User: The target is a DUF4314 domain-containing protein from Planctomycetaceae.

Target sequence: MAGKTLTKLTAGTKVRVKDGTPLPEFPDTDCGGWTGEIMEHIGKKSSPRYVLQWDDNTVAQFDEEYIAQCEEKKLFHLMACFEAEELEVAE

Starting nanobody: EVQLVESGGGLVQAGGSLGLSCSASGLTFSKYDMGWYRQAPGKQREFVARISPDGITNYADTVKGRFTISRDNAKNTVYLQMNSLKPEDTAVYYCSSIKGNYPFYWGQGTLVTVSS

A model of the two together, with the target as the first chain:
Amino acid sequence: MAGKTLTKLTAGTKVRVKDGTPLPEFPDTDCGGWTGEIMEHIGKKSSPRYVLQWDDNTVAQFDEEYIAQCEEKKLFHLMACFEAEELEVAE
Amino acid sequence: EVQLVESGGGLVQAGGSLGLSCSASGLTFSKYDMGWYRQAPGKQREFVARISPDGITNYADTVKGRFTISRDNAKNTVYLQMNSLKPEDTAVYYCSSIKGNYPFYWGQGTLVTVSS
Repeated sequence: MAGKTLTKLTAGTKVRVKDGTPLPEFPDTDCGGWTGEIMEHIGKKSSPRYVLQWDDNTVAQFDEEYIAQCEEKKLFHLMACFEAEELEVAE
Repeated sequence: EVQLVESGGGLVQAGGSLGLSCSASGLTFSKYDMGWYRQAPGKQREFVARISPDGITNYADTVKGRFTISRDNAKNTVYLQMNSLKPEDTAVYYCSSIKGNYPFYWGQGTLVTVSS
């Protein structure tokens, strides 16, 4: 059956980060394949960015050193923000 | 180093009002979207309000008409005026900032307790 054209991710949509996407503030970390849920969008309609919360499967791979580095940088390790082209819908 | 420091939290009766503020340092404040999130015990952190550098606001449906976000770029401060408070508004309130698609900075939070 023909799929829907998805032009905007809505709150509650489950998403996956596309392969080859560096984690913000951690440029040596590829967060491709990490999964989460859209909380809200920000920015212009023509260039929306999405705030997402990582799901339990993704959070389970975070170690104490990573969490401590997030705290040092004033980042909340359970959330991140990505552009639409860095994300894809997941099941 | 970036720091976001919230203040103004406390205990308030249902129906009352409370104002929160967040001082930002270590960033060019006028270039950042500023926002408020909250986290109630045992729940996920949720969006409350956001304000762009140009003053465009956005609110979660649960707070529209009761909460007002504002900013003073000269003082590097964002505010949240909370009116008609309900017990359901009890949470730790976090200040946040973002420019472009990163970084998404967070404060340490300030507790707001609304009693019936």

Every structure and binding effect discussed here is a computational prediction, not a measurement.

The first trial is I56N+N58D+Y102F, numbering each chain sequentially. The binder's I56 and N58, in CDR2, have no steady target contact, while Y102 in CDR3 rests against target P24. What happens?

Advisor: The variant underperforms in silico, so the starting nanobody remains the working design. The model cannot place it reliably on the target, and the three changes cannot be judged separately.

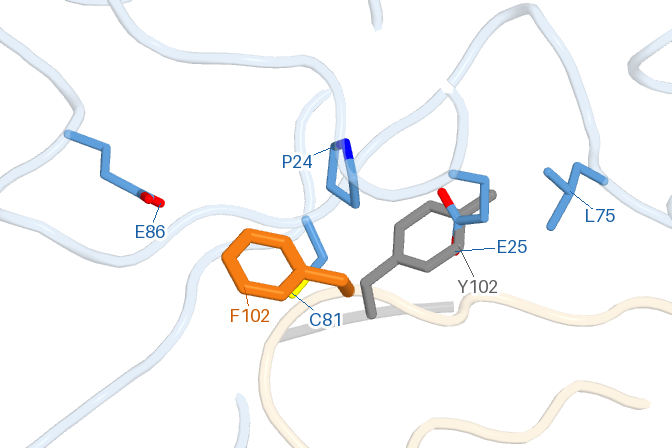
Y102F near target P24, E25 and C81, with the old side chain gray, the new one orange and target residues blue. The close-ups each come from a single predicted structure, whose polar contacts are dashed; the description keeps to bonds found in a majority of the models.

User: What about R50K+N101R? R50 in CDR2 forms a salt bridge with target E40, hydrogen-bonds to the H41 backbone and touches I42. N101 in CDR3 lies against target R49 and E83.

Advisor: Predicted affinity decreases, and the pair is dropped. No dependable binding mode emerges. Lysine may not reproduce arginine's hydrogen bonds, or the new arginine may repel target R49, but neither change is isolated.

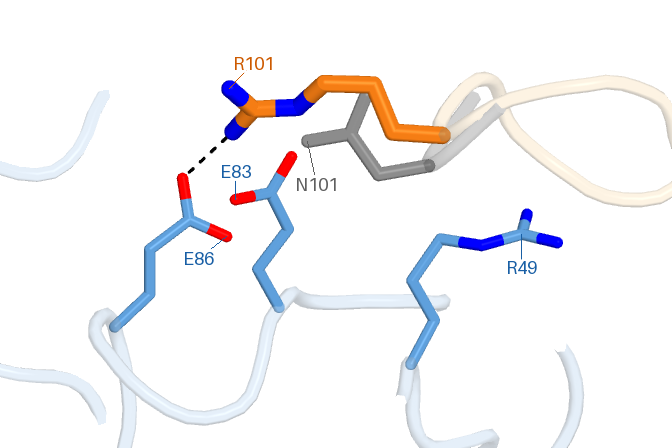
N101R beside target R49, E83 and E86.

User: Y105V replaces a CDR3 tyrosine that contacts target K74 and L75. How does it fare?

Advisor: It is disfavored by the calculation, so Y105 stays. The variant's placement is uncertain, though valine is plausibly too short to cover that target loop as the ring does.

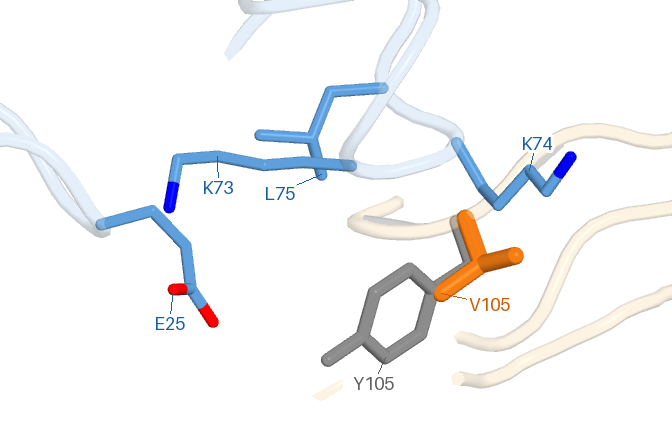
Y105V laid onto the earlier design's pose, near target K73, K74 and L75.

User: G100D+P103I+F104L is all within CDR3. G100 makes a backbone hydrogen bond to target R49, P103 touches target E25, and F104 meets target V51. What is the effect?

Advisor: The combination is predicted to be beneficial and becomes the working design. D100 has no steady contact, I103 still meets target E25, and L104 only grazes target V51, K74, L75 and M79. Binder N101 takes over the backbone bond to target R49 but leaves E83, and binder I98 loses target C81. These contacts do not clearly explain the gain.

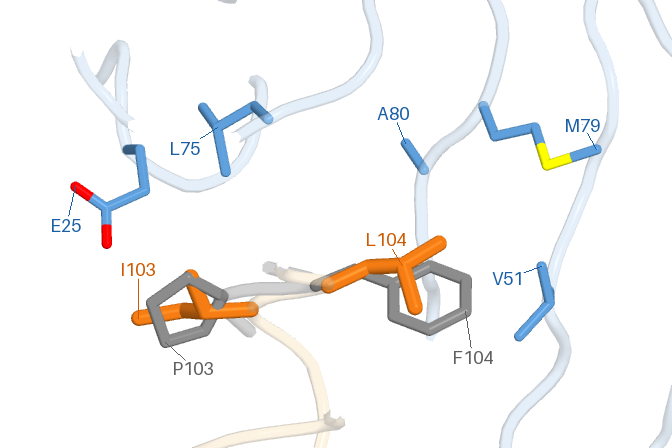
F104L and P103I among target E25, V51, L75 and M79.

User: In that design, I98 in CDR3 sits against target I42. What does I98N do?

Advisor: The predicted effect is negative, and I98 is retained. Asparagine still reaches target I42, and binder I103 and L104 gain contact with target P24 and V51, respectively. However, binder Q44 loses its hydrogen bond to target Q53, and binder N101 stops resting against target R49. A polar amide probably suits this hydrophobic spot less well.

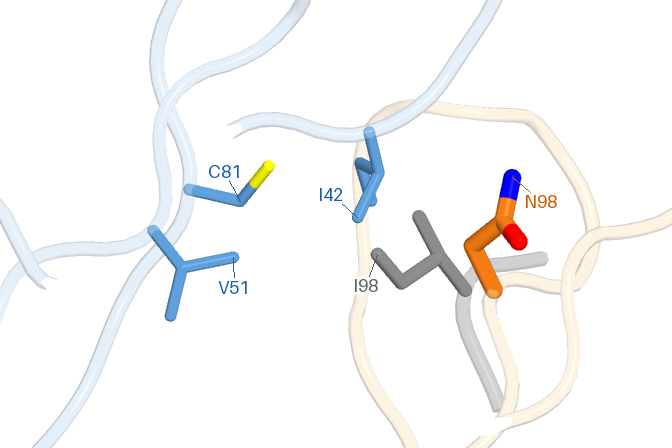
I98N with target I42, V51 and C81.

User: R50S+L104T changes the arginine paired with target E40 and the leucine that brushes target V51, K74, L75 and M79. How does it compare?

Advisor: It underperforms badly in silico and is set aside. There is no trustworthy model of the complex. Serine cannot form the salt bridge and threonine offers less hydrophobic surface, so either could contribute.

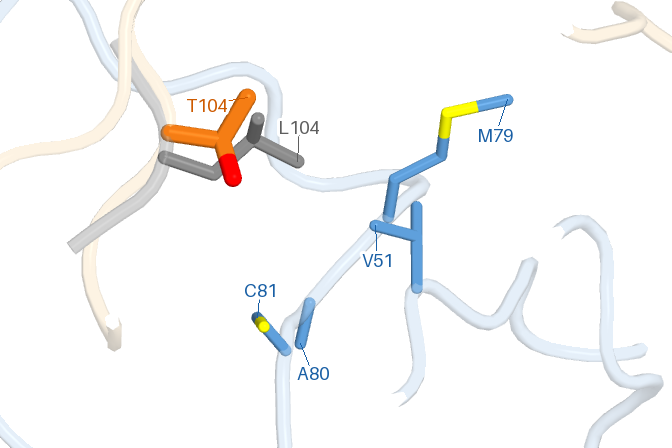
L104T near target V51, M79, A80 and C81.

User: And R50H alone, at the same salt bridge to target E40?

Advisor: Predicted affinity decreases sharply, so R50 stays. The binding geometry is again unresolved. Histidine is shorter and mostly uncharged, which suggests that the salt bridge is lost with nothing to compensate.

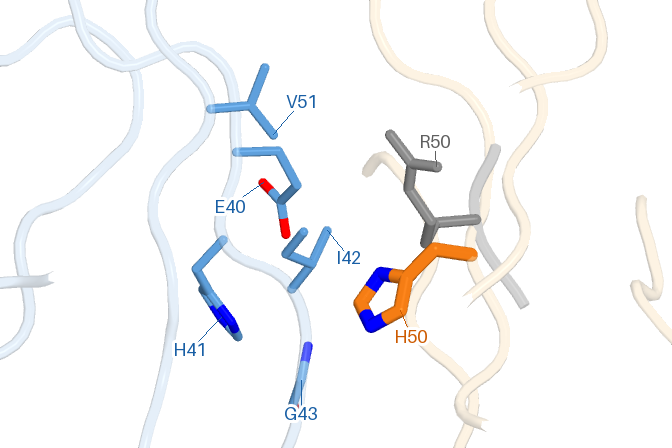
R50H beside target E40, H41 and I42.

User: R50H+I103K+L104M adds changes at I103, which touches target E25, and at the loosely seated L104. What is the result?

Advisor: This set is predicted to be roughly neutral, and the working design stands. H50 contacts target I42, K103 meets target E25 and L75, and M104 settles against target V51, A80 and C81. Binder Y37 no longer rests on target E40, and binder N101 lets go of target R49. Since R50H alone is so costly, the other two changes apparently compensate, perhaps through methionine's reach into the hydrophobic patch.

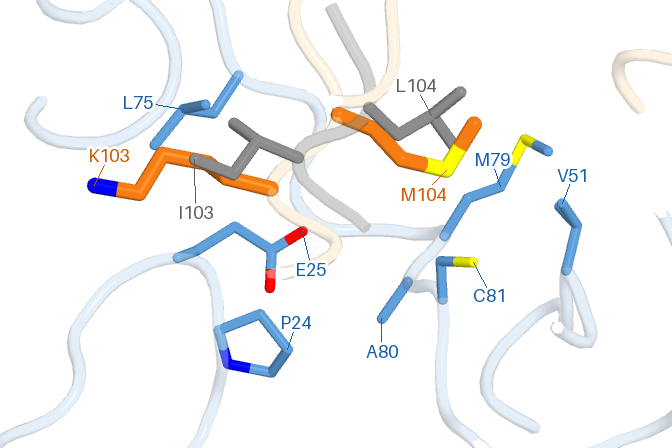
L104M and I103K among target E25, V51, L75, A80 and C81.

User: What if I103Y puts a ring where isoleucine meets target E25?

Advisor: Predicted affinity is essentially unchanged, and I103 is kept. Tyrosine contacts target P24 and E25 and hydrogen-bonds to the P24 backbone. The new bond may only repay the cost of taking its partners out of water.

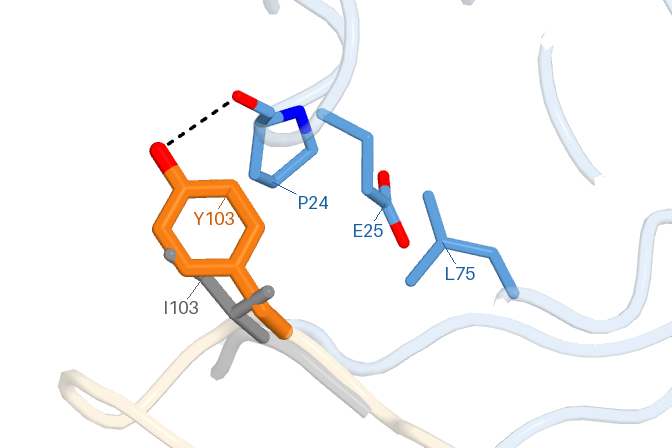
I103Y with target P24, E25 and L75.

User: I103R places a positive charge by that same target E25. How does it do?

Advisor: The change is predicted to be deleterious and is not adopted. Arginine does form a salt bridge with E25, but binder E1 loses its own with target K74. Binder R45 also leaves target M79, and binder N101 loses its backbone bond to target R49. Those losses may outweigh the new pairing.

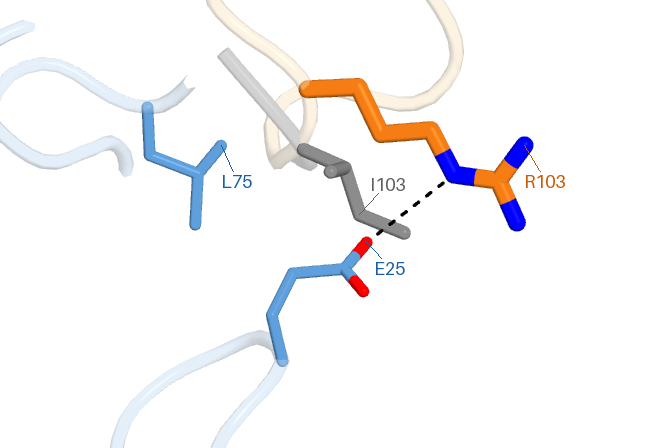
I103R beside target E25 and L75.

User: Y102L changes the CDR3 tyrosine resting on target P24. What follows?

Advisor: Predicted affinity increases greatly, and Y102L joins the working design. Leucine nestles among target P24, R49, C81, F82 and E83. Binder I98 regains target C81, although binder N101 loses its contacts with target R49. A compact, branched side chain seems to fit a recess that an aromatic ring does not.

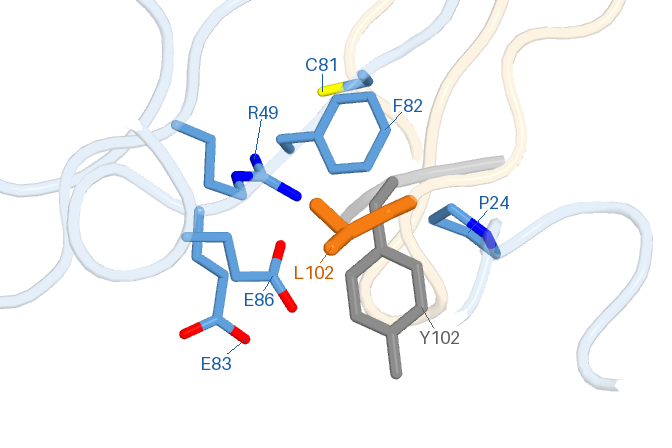
Y102L among target P24, R49, C81, F82 and E83.

User: Binder I98 now touches target I42 and C81. What about I98Y?

Advisor: It is strongly disfavored by the calculation and is discarded. Tyrosine hydrogen-bonds to target E40 and lies against E40 and I42, but leaves C81. Despite some gains elsewhere, binder L102 loses target P24 and F82, and binder D33 loses a salt bridge to target R49. The larger ring probably unsettles its neighbors.

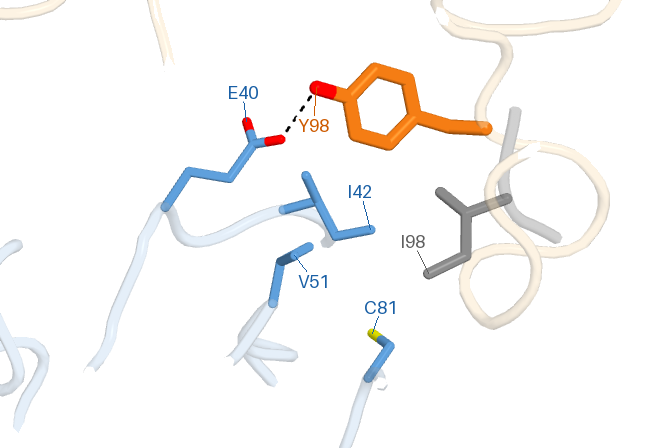
I98Y near target E40, I42 and C81.

User: D33 in CDR1 makes that salt bridge to target R49 and also touches I42. How does D33N compare?

Advisor: The predicted effect is strongly negative, so D33 remains. Asparagine loses the bridge and only skims target I42. Because the two side chains are similar in size, the missing negative charge is the likely cause.

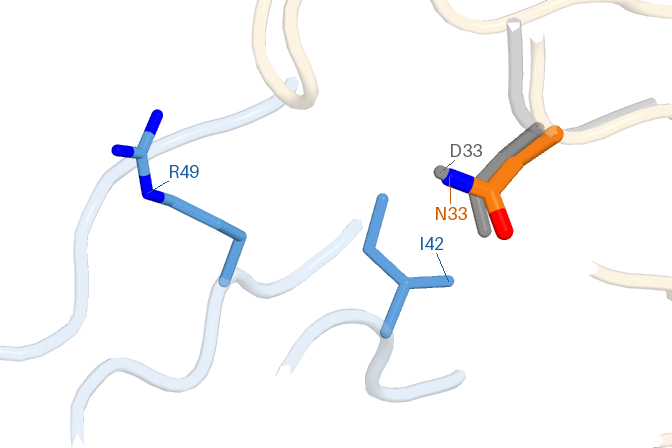
D33N with target I42 and R49.

User: K99G+D100S changes two CDR3 residues that have only glancing contact with target R49. What happens?

Advisor: The pair outperforms the working design in silico and is carried forward. G99 and S100 both make backbone hydrogen bonds to target R49, while binder D33 gives up its salt bridge to it. Smaller side chains may let the loop turn its backbone toward the arginine and replace that interaction, though neither change can be credited alone.

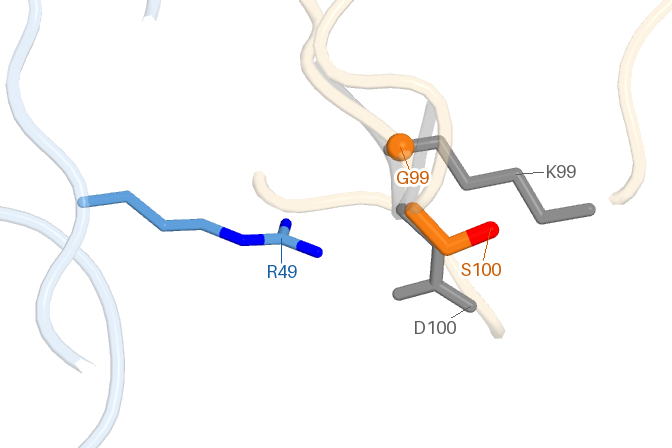
K99G and D100S beside target R49.

User: Binder R50 now pairs with target E40 and touches I42. What does R50M do?

Advisor: It is predicted to be highly deleterious, and arginine stays. Methionine keeps the I42 contact but cannot form the salt bridge. Binder Y37 also stops resting on target M39 and E40, and binder L104 leaves target M79. A long hydrophobic chain by itself appears to be a poor substitute for the charged group.

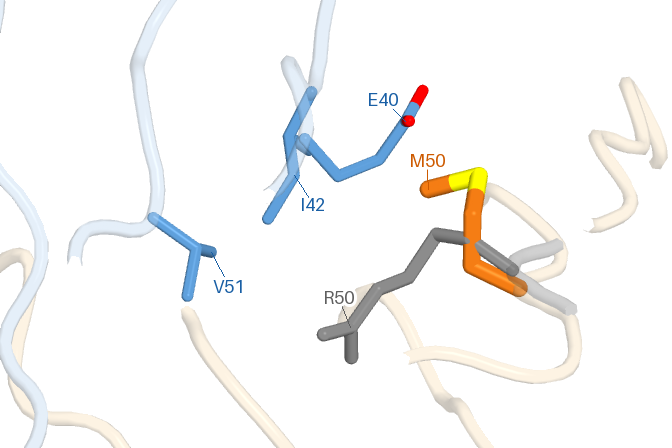
R50M near target E40, I42 and V51.

User: In I98L+I103P, the first isoleucine contacts target I42 and C81, and the second target P24 and E25. How does the pair fare?

Advisor: It underperforms by a wide margin in silico, so both isoleucines stay. L98 touches target I42, R49 and C81, while P103 keeps only target E25. Binder L102 loses target C81, binder L104 trades target M79 for V51, and binder E1 loses its bridge to target K74. Either altered branching or proline's rigidity could shift the loop.

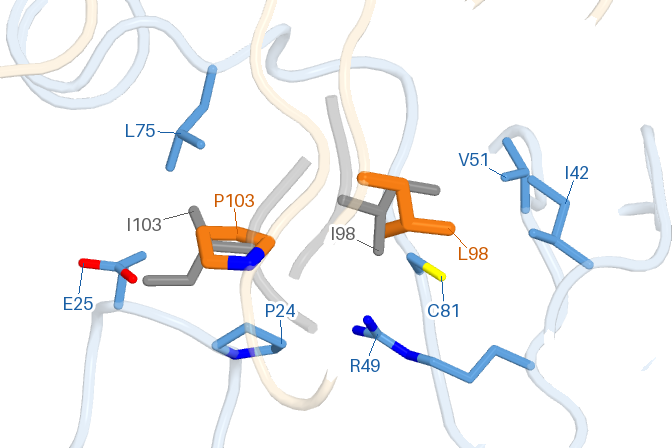
I98L and I103P among target P24, E25, I42, R49 and C81.

User: And I98E, at the same contact with target I42 and C81?

Advisor: Predicted affinity decreases steeply, and the change is rejected. The calculation finds no reliable arrangement for the complex. Burying a carboxylate against hydrophobic residues is probably costly.

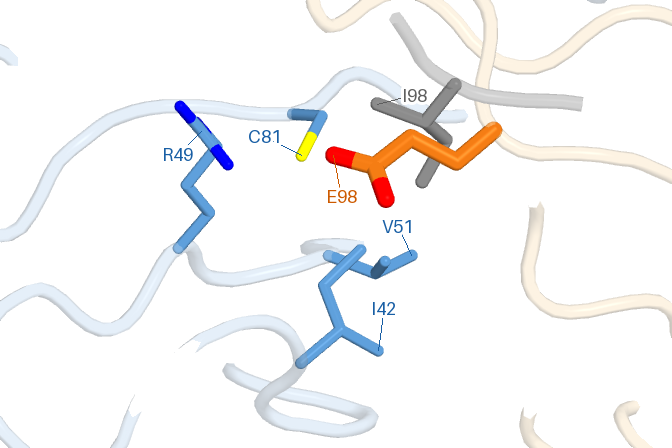
I98E with target I42, R49, V51 and C81.

User: Which design is best overall, and what does this target want from a binder?

Advisor: The best is the working design carrying K99G+G100S+Y102L+P103I+F104L relative to the start: EVQLVESGGGLVQAGGSLGLSCSASGLTFSKYDMGWYRQAPGKQREFVARISPDGITNYADTVKGRFTISRDNAKNTVYLQMNSLKPEDTAVYYCSSIGSNLILYWGQGTLVTVSS

It far outperforms the starting nanobody in silico, and its interface is predicted with confidence.

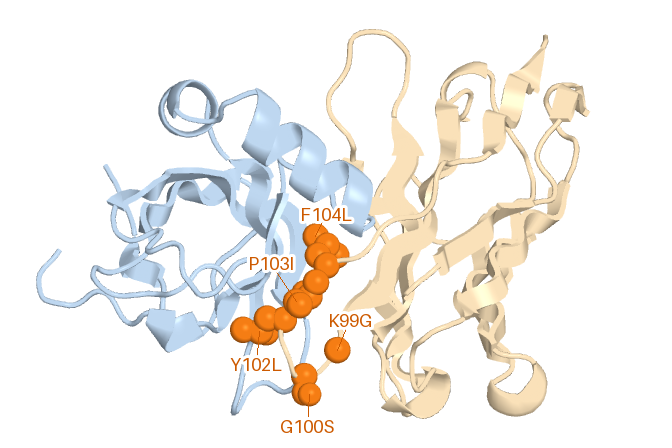
The whole final complex, with the target pale blue, the binder pale orange and side chains that differ from the start as orange spheres.

The predictions favor a CDR3 that combines aliphatic side chains with backbone hydrogen bonds. Leucine at 102, among target P24, C81 and F82, is the clearest single gain. Isoleucine suits 98, against target I42 and C81, where amide, acidic and aromatic replacements all lose ground. G99 and S100 together offer their backbone to target R49. Position 103 accepts isoleucine or tyrosine by target P24 and E25, while leucine or methionine at 104 is supported only in combinations. Tyrosine is preferred to valine at 105, over target K74 and L75.

Outside CDR3, the predictions favor arginine at 50, paired with target E40. They also prefer aspartate to asparagine at 33, although that comparison precedes the loss of its salt bridge. The framework, never varied here, supplies the rest of the modelled interface: Y37 and F47 meet target E40, Q44 meets target Q53, R45 and W106 cover target F76 and M79, and E1 and W106 bond to target K74.

The calculations argue against replacing binder R50 without compensation, and against assuming that an added polar bond helps. At binder position 103, a new hydrogen bond brings no predicted gain, and a new salt bridge comes with a predicted loss.